Interviewer: A tyrosine on a strand, with nonpolar neighbours and charged loops nearby, marks this site on the YcgL domain-containing protein soil367_10130, from Gammaproteobacteria.

The target is: MAERAFISIYRSSRREGMYLYMKRGVSFDELPEALRQQFGKPAHAMDLVLTPDRKLARVDAAKVLDSVADKGFFLQMPPQPEANFPNTNPYIQSPETGAGS

The starting 68-residue minibinder is: SFPIRSFLRRLRNLYYFMINVFPGNPPEVRRMARELREEFRRYEGRMSEEQRRYARMIFRRIERLINQ

Co-folded model of the target and the binder:
Amino acid sequence: MAERAFISIYRSSRREGMYLYMKRGVSFDELPEALRQQFGKPAHAMDLVLTPDRKLARVDAAKVLDSVADKGFFLQMPPQPEANFPNTNPYIQSPETGAGS
Amino acid sequence: SFPIRSFLRRLRNLYYFMINVFPGNPPEVRRMARELREEFRRYEGRMSEEQRRYARMIFRRIERLINQ
């Protein structure tokens, strides 16, 4: 049974919709190089105690906790492109987002 | 002056966080939404009509998620 854990969640600077859940005490620099290159500079999003019954938007919390207990992290891949809302609306000018943000 | 584009980016980032990680149950998500709403109220007069309309669209989506 997955146990609760203290988690830090980070947003990817390179892939919109990609998030990283890290166990307290694990450093981003300890993660595999391929992951770090794909994720880019992490932007801190939230800290919390994650319990196995917590409702997350896209993934079972118990699955996240199992990965964190095993490897110290869980990488959530972005959804299919159709699941991301485009910024384009024929009645609204797109906000300026700049490359890499 | 108020950095409108940074505000809109932060607002969009909160929405994306909610649809990918947490819909609006955690107190931290509700606090973040409240703070952005307050910034909008304070500074919306400096935005273009299009920027206000975009912000209101995103806020409607956030509030729908918070109220689920």

Designer: Every structure and binding outcome here is computed by a model, not measured. Each step compares a swap in the binder with the baseline, the best design so far.

Interviewer: Binder R61, in helix 3, rests against target F85. What does R61H do to binding?

Designer: Predicted binding is essentially unchanged, so the baseline stays. Histidine finds no lasting partner, which suggests this contact is dispensable.

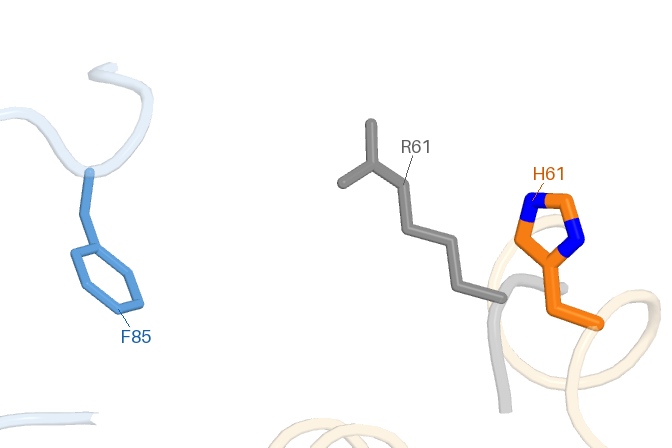
R61H near target F85, with the old side chain gray, the new one orange and target residues blue. The close-ups each come from a single predicted structure, whose polar contacts are dashed; the text follows the consensus of the predictions, so the two can differ.

Interviewer: Binder F17, in helix 1, lies against target Y19, A45 and M46, with a backbone hydrogen bond to Y19. What's the verdict on F17W?

Designer: Neutral in the prediction, so F17 stays. Tryptophan keeps those contacts and adds target I9, while binder R12 and E50 gain contacts elsewhere. There seems to be room for a larger ring, but no reward.

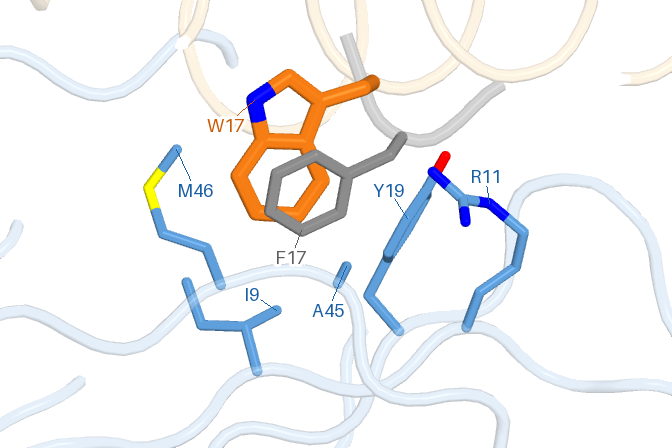
F17W with target I9, R11, Y19, A45 and M46.

Interviewer: Binder V21, ending helix 1, touches target Y19 and Y21 and bonds backbone to backbone with A57. Does V21A bind less well than the baseline?

Designer: Yes, far less well by prediction. The model cannot place this variant reliably, so its contacts are unknown. Alanine could still make the backbone bond, so valine's missing methyl groups are the likely problem.

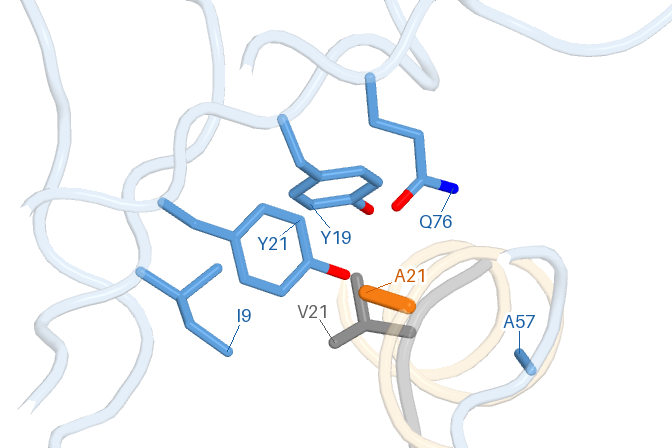
V21A with target Y19, Y21 and A57.

Interviewer: Binder R5, early in helix 1, has no steady target partner. Tell me plainly whether R5T helps or harms.

Designer: Neither, as modelled, and R5 stays. Threonine has no steady partner either, which probably explains it. Elsewhere, binder E50 meets target Y91.

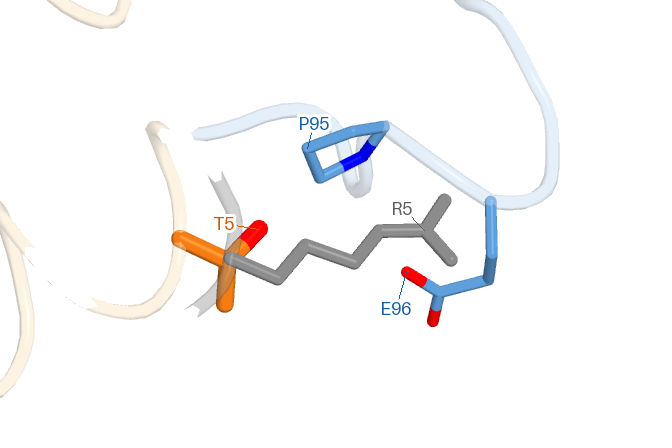
R5T near target P95 and E96.

Interviewer: Binder F22, in the loop after helix 1, contacts target M46, L48, R54 and L56. Any binding penalty from F22L?

Designer: None; it's a predicted bonus, and this becomes the baseline. Leucine keeps target M46 and L48, and binder E28 gains a salt bridge to target R54. The smaller side chain may cover the nonpolar patch while freeing that arginine to pair.

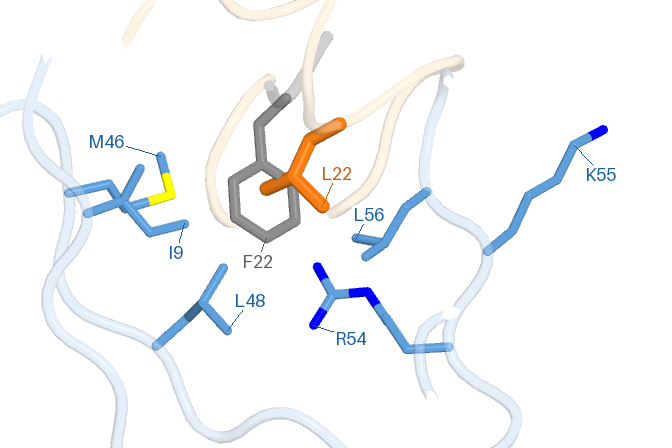
F22L with target M46, L48, R54 and L56.

Interviewer: Binder Y16, in helix 1, now sits against target E16 and F85. What consequence does Y16I have?

Designer: Computed binding becomes stronger, so I16 joins L22 in the baseline. Isoleucine keeps both partners, and binder R12 gains a hydrogen bond to the backbone of target P86. A compact side chain perhaps lets that target loop settle closer.

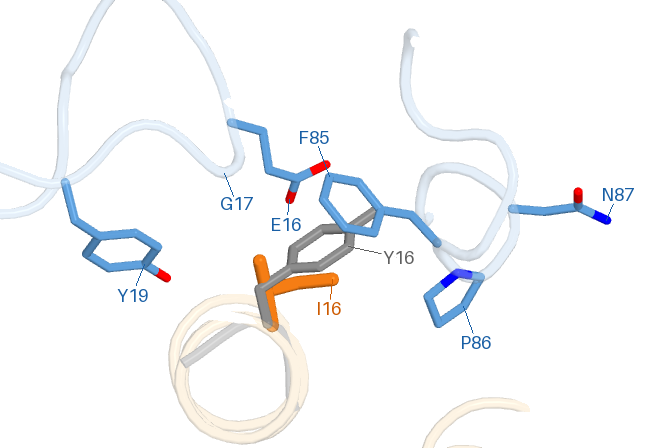
Y16I with target E16, F85 and P86.

Interviewer: Binder F17 now covers target I9 as well as Y19, A45 and M46. Your verdict on F17N?

Designer: Very unfavourable, with much weaker predicted binding. Asparagine hydrogen-bonds to target Y19 and touches M46, but most of the ring's packing goes, and binder R12, I16 and E28 lose contacts too. A small polar group apparently cannot cover this broad nonpolar surface.

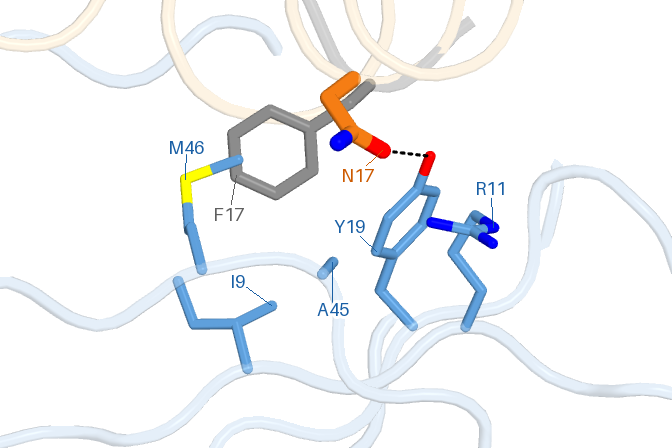
F17N with target I9, Y19, A45 and M46.

Interviewer: Binder Y15, in helix 1, leans on target P86. Does the Y15V variant bind less well?

Designer: No, about as well in the model, and Y15 stays. Valine touches neighbouring target F85 instead, plausibly trading one nonpolar contact for another.

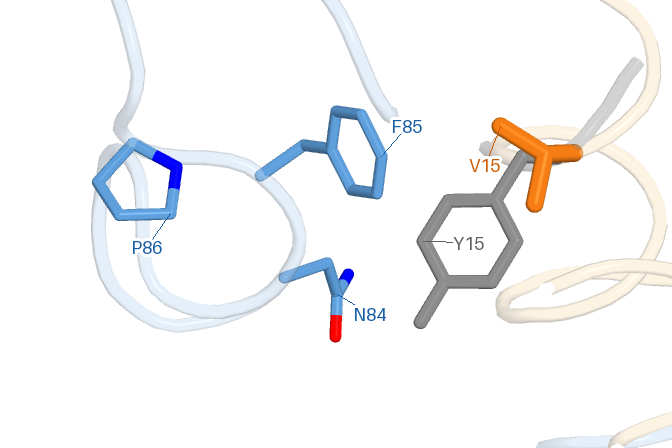
Y15V with target N84, F85 and P86.

Interviewer: Binder E50, in helix 3, hydrogen-bonds to target Y91. Plainly, does E50R help or harm?

Designer: Neither, really, by prediction, so the baseline holds. Arginine makes no persistent contact, suggesting that the bond contributes little.

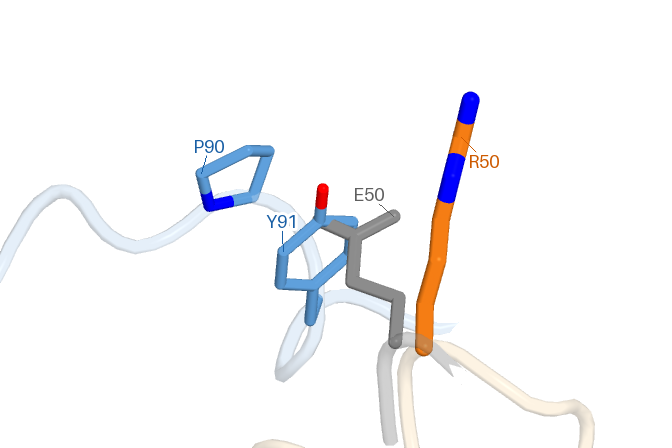
E50R near target P90 and Y91.

Interviewer: Binder R12, in helix 1, forms a salt bridge with target E16, hydrogen-bonds to the backbone of P86 and N87, and touches I92. Any penalty from R12M?

Designer: Yes, a large predicted penalty. Methionine only grazes target E16, and binder I16 loses target F85. Methionine is long but has no charge or side-chain hydrogen-bond donors, which probably let arginine hold both target loops at once.

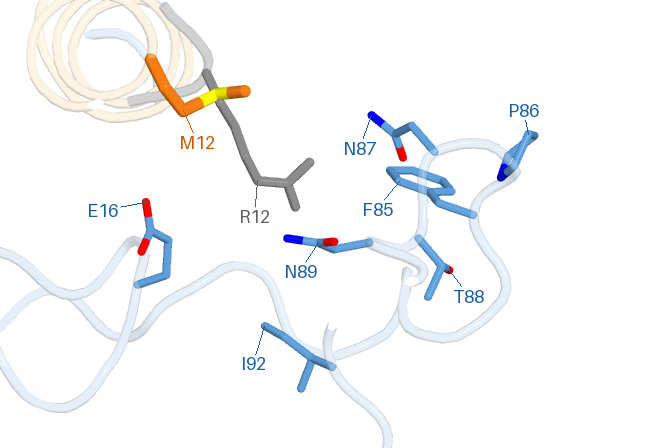
R12M with target E16, F85, P86, N87 and I92.

Interviewer: Binder L22 nestles against target M46 and L48. How does L22K affect binding?

Designer: Modelled binding becomes far weaker. Lysine merely brushes target A57, while binder I16 and Y54 lose target F85 and N89, respectively. Burying a charge on a nonpolar patch is costly, and that may unsettle the wider interface.

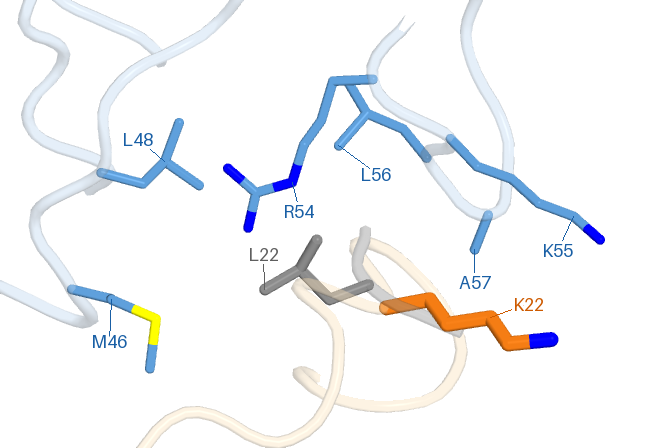
L22K with target M46, L48 and A57.

Interviewer: Binder P23, next along the loop, lies across target K55, L56 and A57. What's the verdict on P23W?

Designer: Unfavourable, with weaker binding expected. Tryptophan retains only target A57, and binder L22 loses target L48. Proline's rigid ring probably shapes the loop and positions its neighbour.

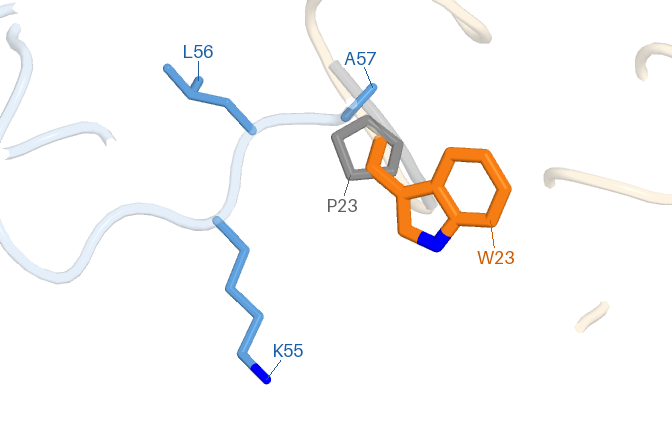
P23W with target K55, L56 and A57.

Interviewer: Binder P26, in the same loop, just skims target R54. Does P26S bind less well than the baseline?

Designer: No, it's predicted to bind better, and S26 is carried forward. Serine also just skims R54. Binder R12 gains packing against target E16, while binder M32 leaves target M46. These contacts don't clearly explain the gain.

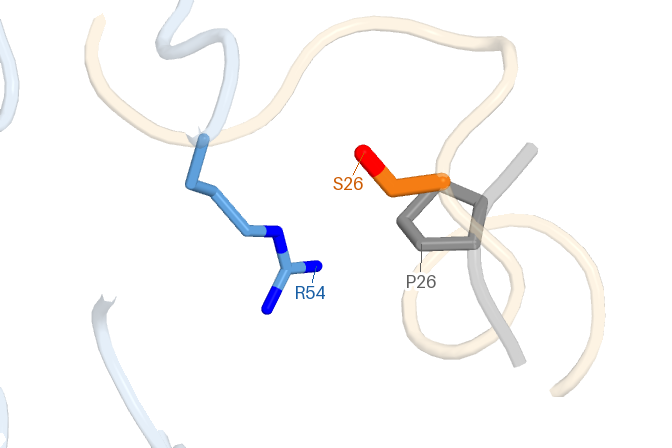
P26S near target R54.

Interviewer: Back to binder L22, on target M46 and L48. Tell me whether L22A helps or harms.

Designer: It harms predicted binding. Alanine scarcely reaches target M46 and A57, and binder F17 loses target I9. Being nonpolar seems insufficient without leucine's reach.

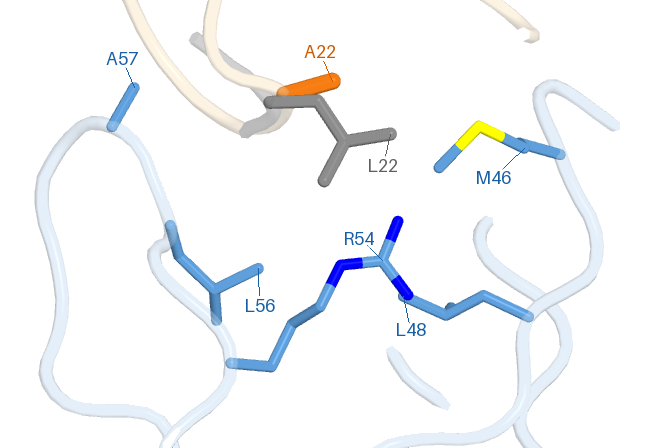
L22A with target M46, L48 and A57.

Interviewer: In the baseline, binder F17 still covers target I9, Y19, A45 and M46. Any penalty from F17Y?

Designer: Yes, a computed penalty. Tyrosine keeps the backbone bond and most packing but loses target I9, and binder R12 packs less against target E16. Since bulkier tryptophan is tolerated, the hydroxyl's polarity or placement is a likelier cause than size.

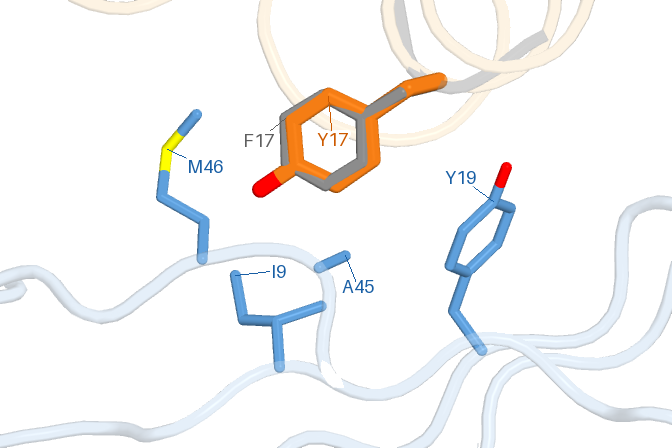
F17Y with target I9, Y19, A45 and M46.

Interviewer: Binder N13, in helix 1, rests on target R11. What follows from N13G?

Designer: Predicted binding becomes weaker. Glycine makes a backbone hydrogen bond to R11 but has no side chain to pack, and binder R12 loses packing against target E16. Glycine's flexibility may also loosen the helix.

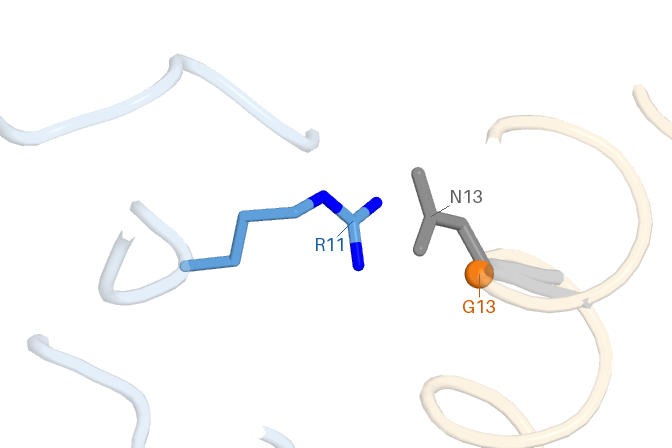
N13G beside target R11.

Interviewer: Binder E50 now lies against target Y91. And the verdict on E50W?

Designer: Neutral, with modelled binding about the same, so E50 stays. Tryptophan meets target S94 and P95 instead. Binder Y54 gains a contact while binder R9 and M57 lose theirs, so the changes may cancel.

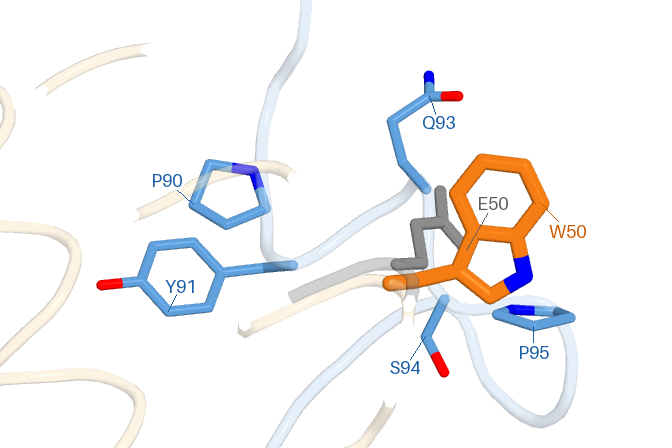
E50W with target Y91, S94 and P95.

Interviewer: Take binder N13 again, against target R11. Does N13H bind less well?

Designer: No, about as well by prediction, and N13 stays. Histidine also rests on R11, with some contacts traded elsewhere. Set beside glycine, this suggests that having a side chain here matters more than which of the two it is.

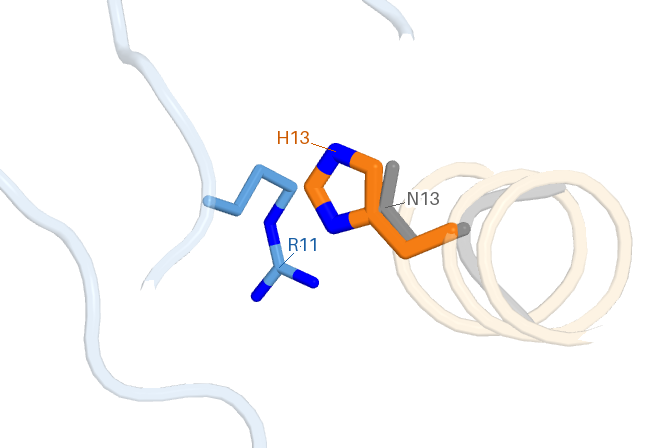
N13H beside target R11.

Interviewer: Which design comes out best overall?

Designer: The one carrying F22L, Y16I and P26S. It is predicted to bind far better than the start, with a confidently modelled interface.

Its sequence is: SFPIRSFLRRLRNLYIFMINVLPGNSPEVRRMARELREEFRRYEGRMSEEQRRYARMIFRRIERLINQ

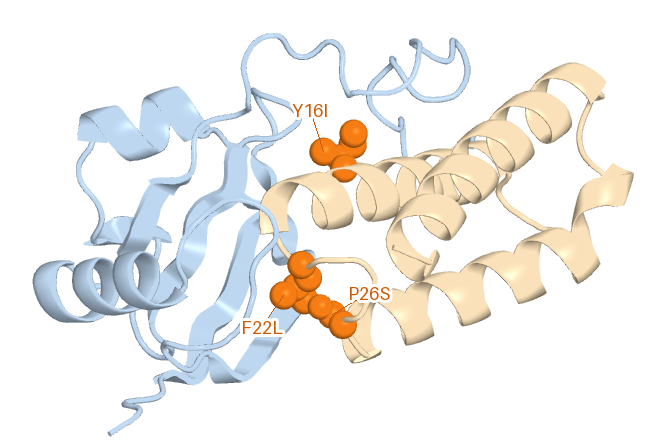
The final complex, with the target pale blue, the binder pale orange and the side chains from Y16I, F22L and P26S as orange spheres.

Interviewer: So what does this target want from a binder?

Designer: The predictions favour an interface carried by helix 1 and the following loop. Against the target's strands, they favour phenylalanine or tryptophan at binder position 17, valine at 21 and leucine at 22, with proline at 23 apparently shaping the loop. Toward the target's loops, they favour arginine at 12 to link target E16 with the P86 and N87 backbone, and isoleucine over tyrosine at 16. Asparagine or histidine at 13 suits target R11. Binder N20 hydrogen-bonds to target R58 and Q76, and binder E28 pairs with target R54, though no swap tests either.

Binder positions 5, 15, 50 and 61 tolerate the swaps tried, and serine beats proline at 26 for unclear reasons. The predictions disfavour glycine at 13, tyrosine at 17, alanine at 22 and tryptophan at 23. Above all, they warn against losing the charge and hydrogen bonds at 12, putting a small polar residue at 17, trimming 21 or placing a charge like lysine's at 22.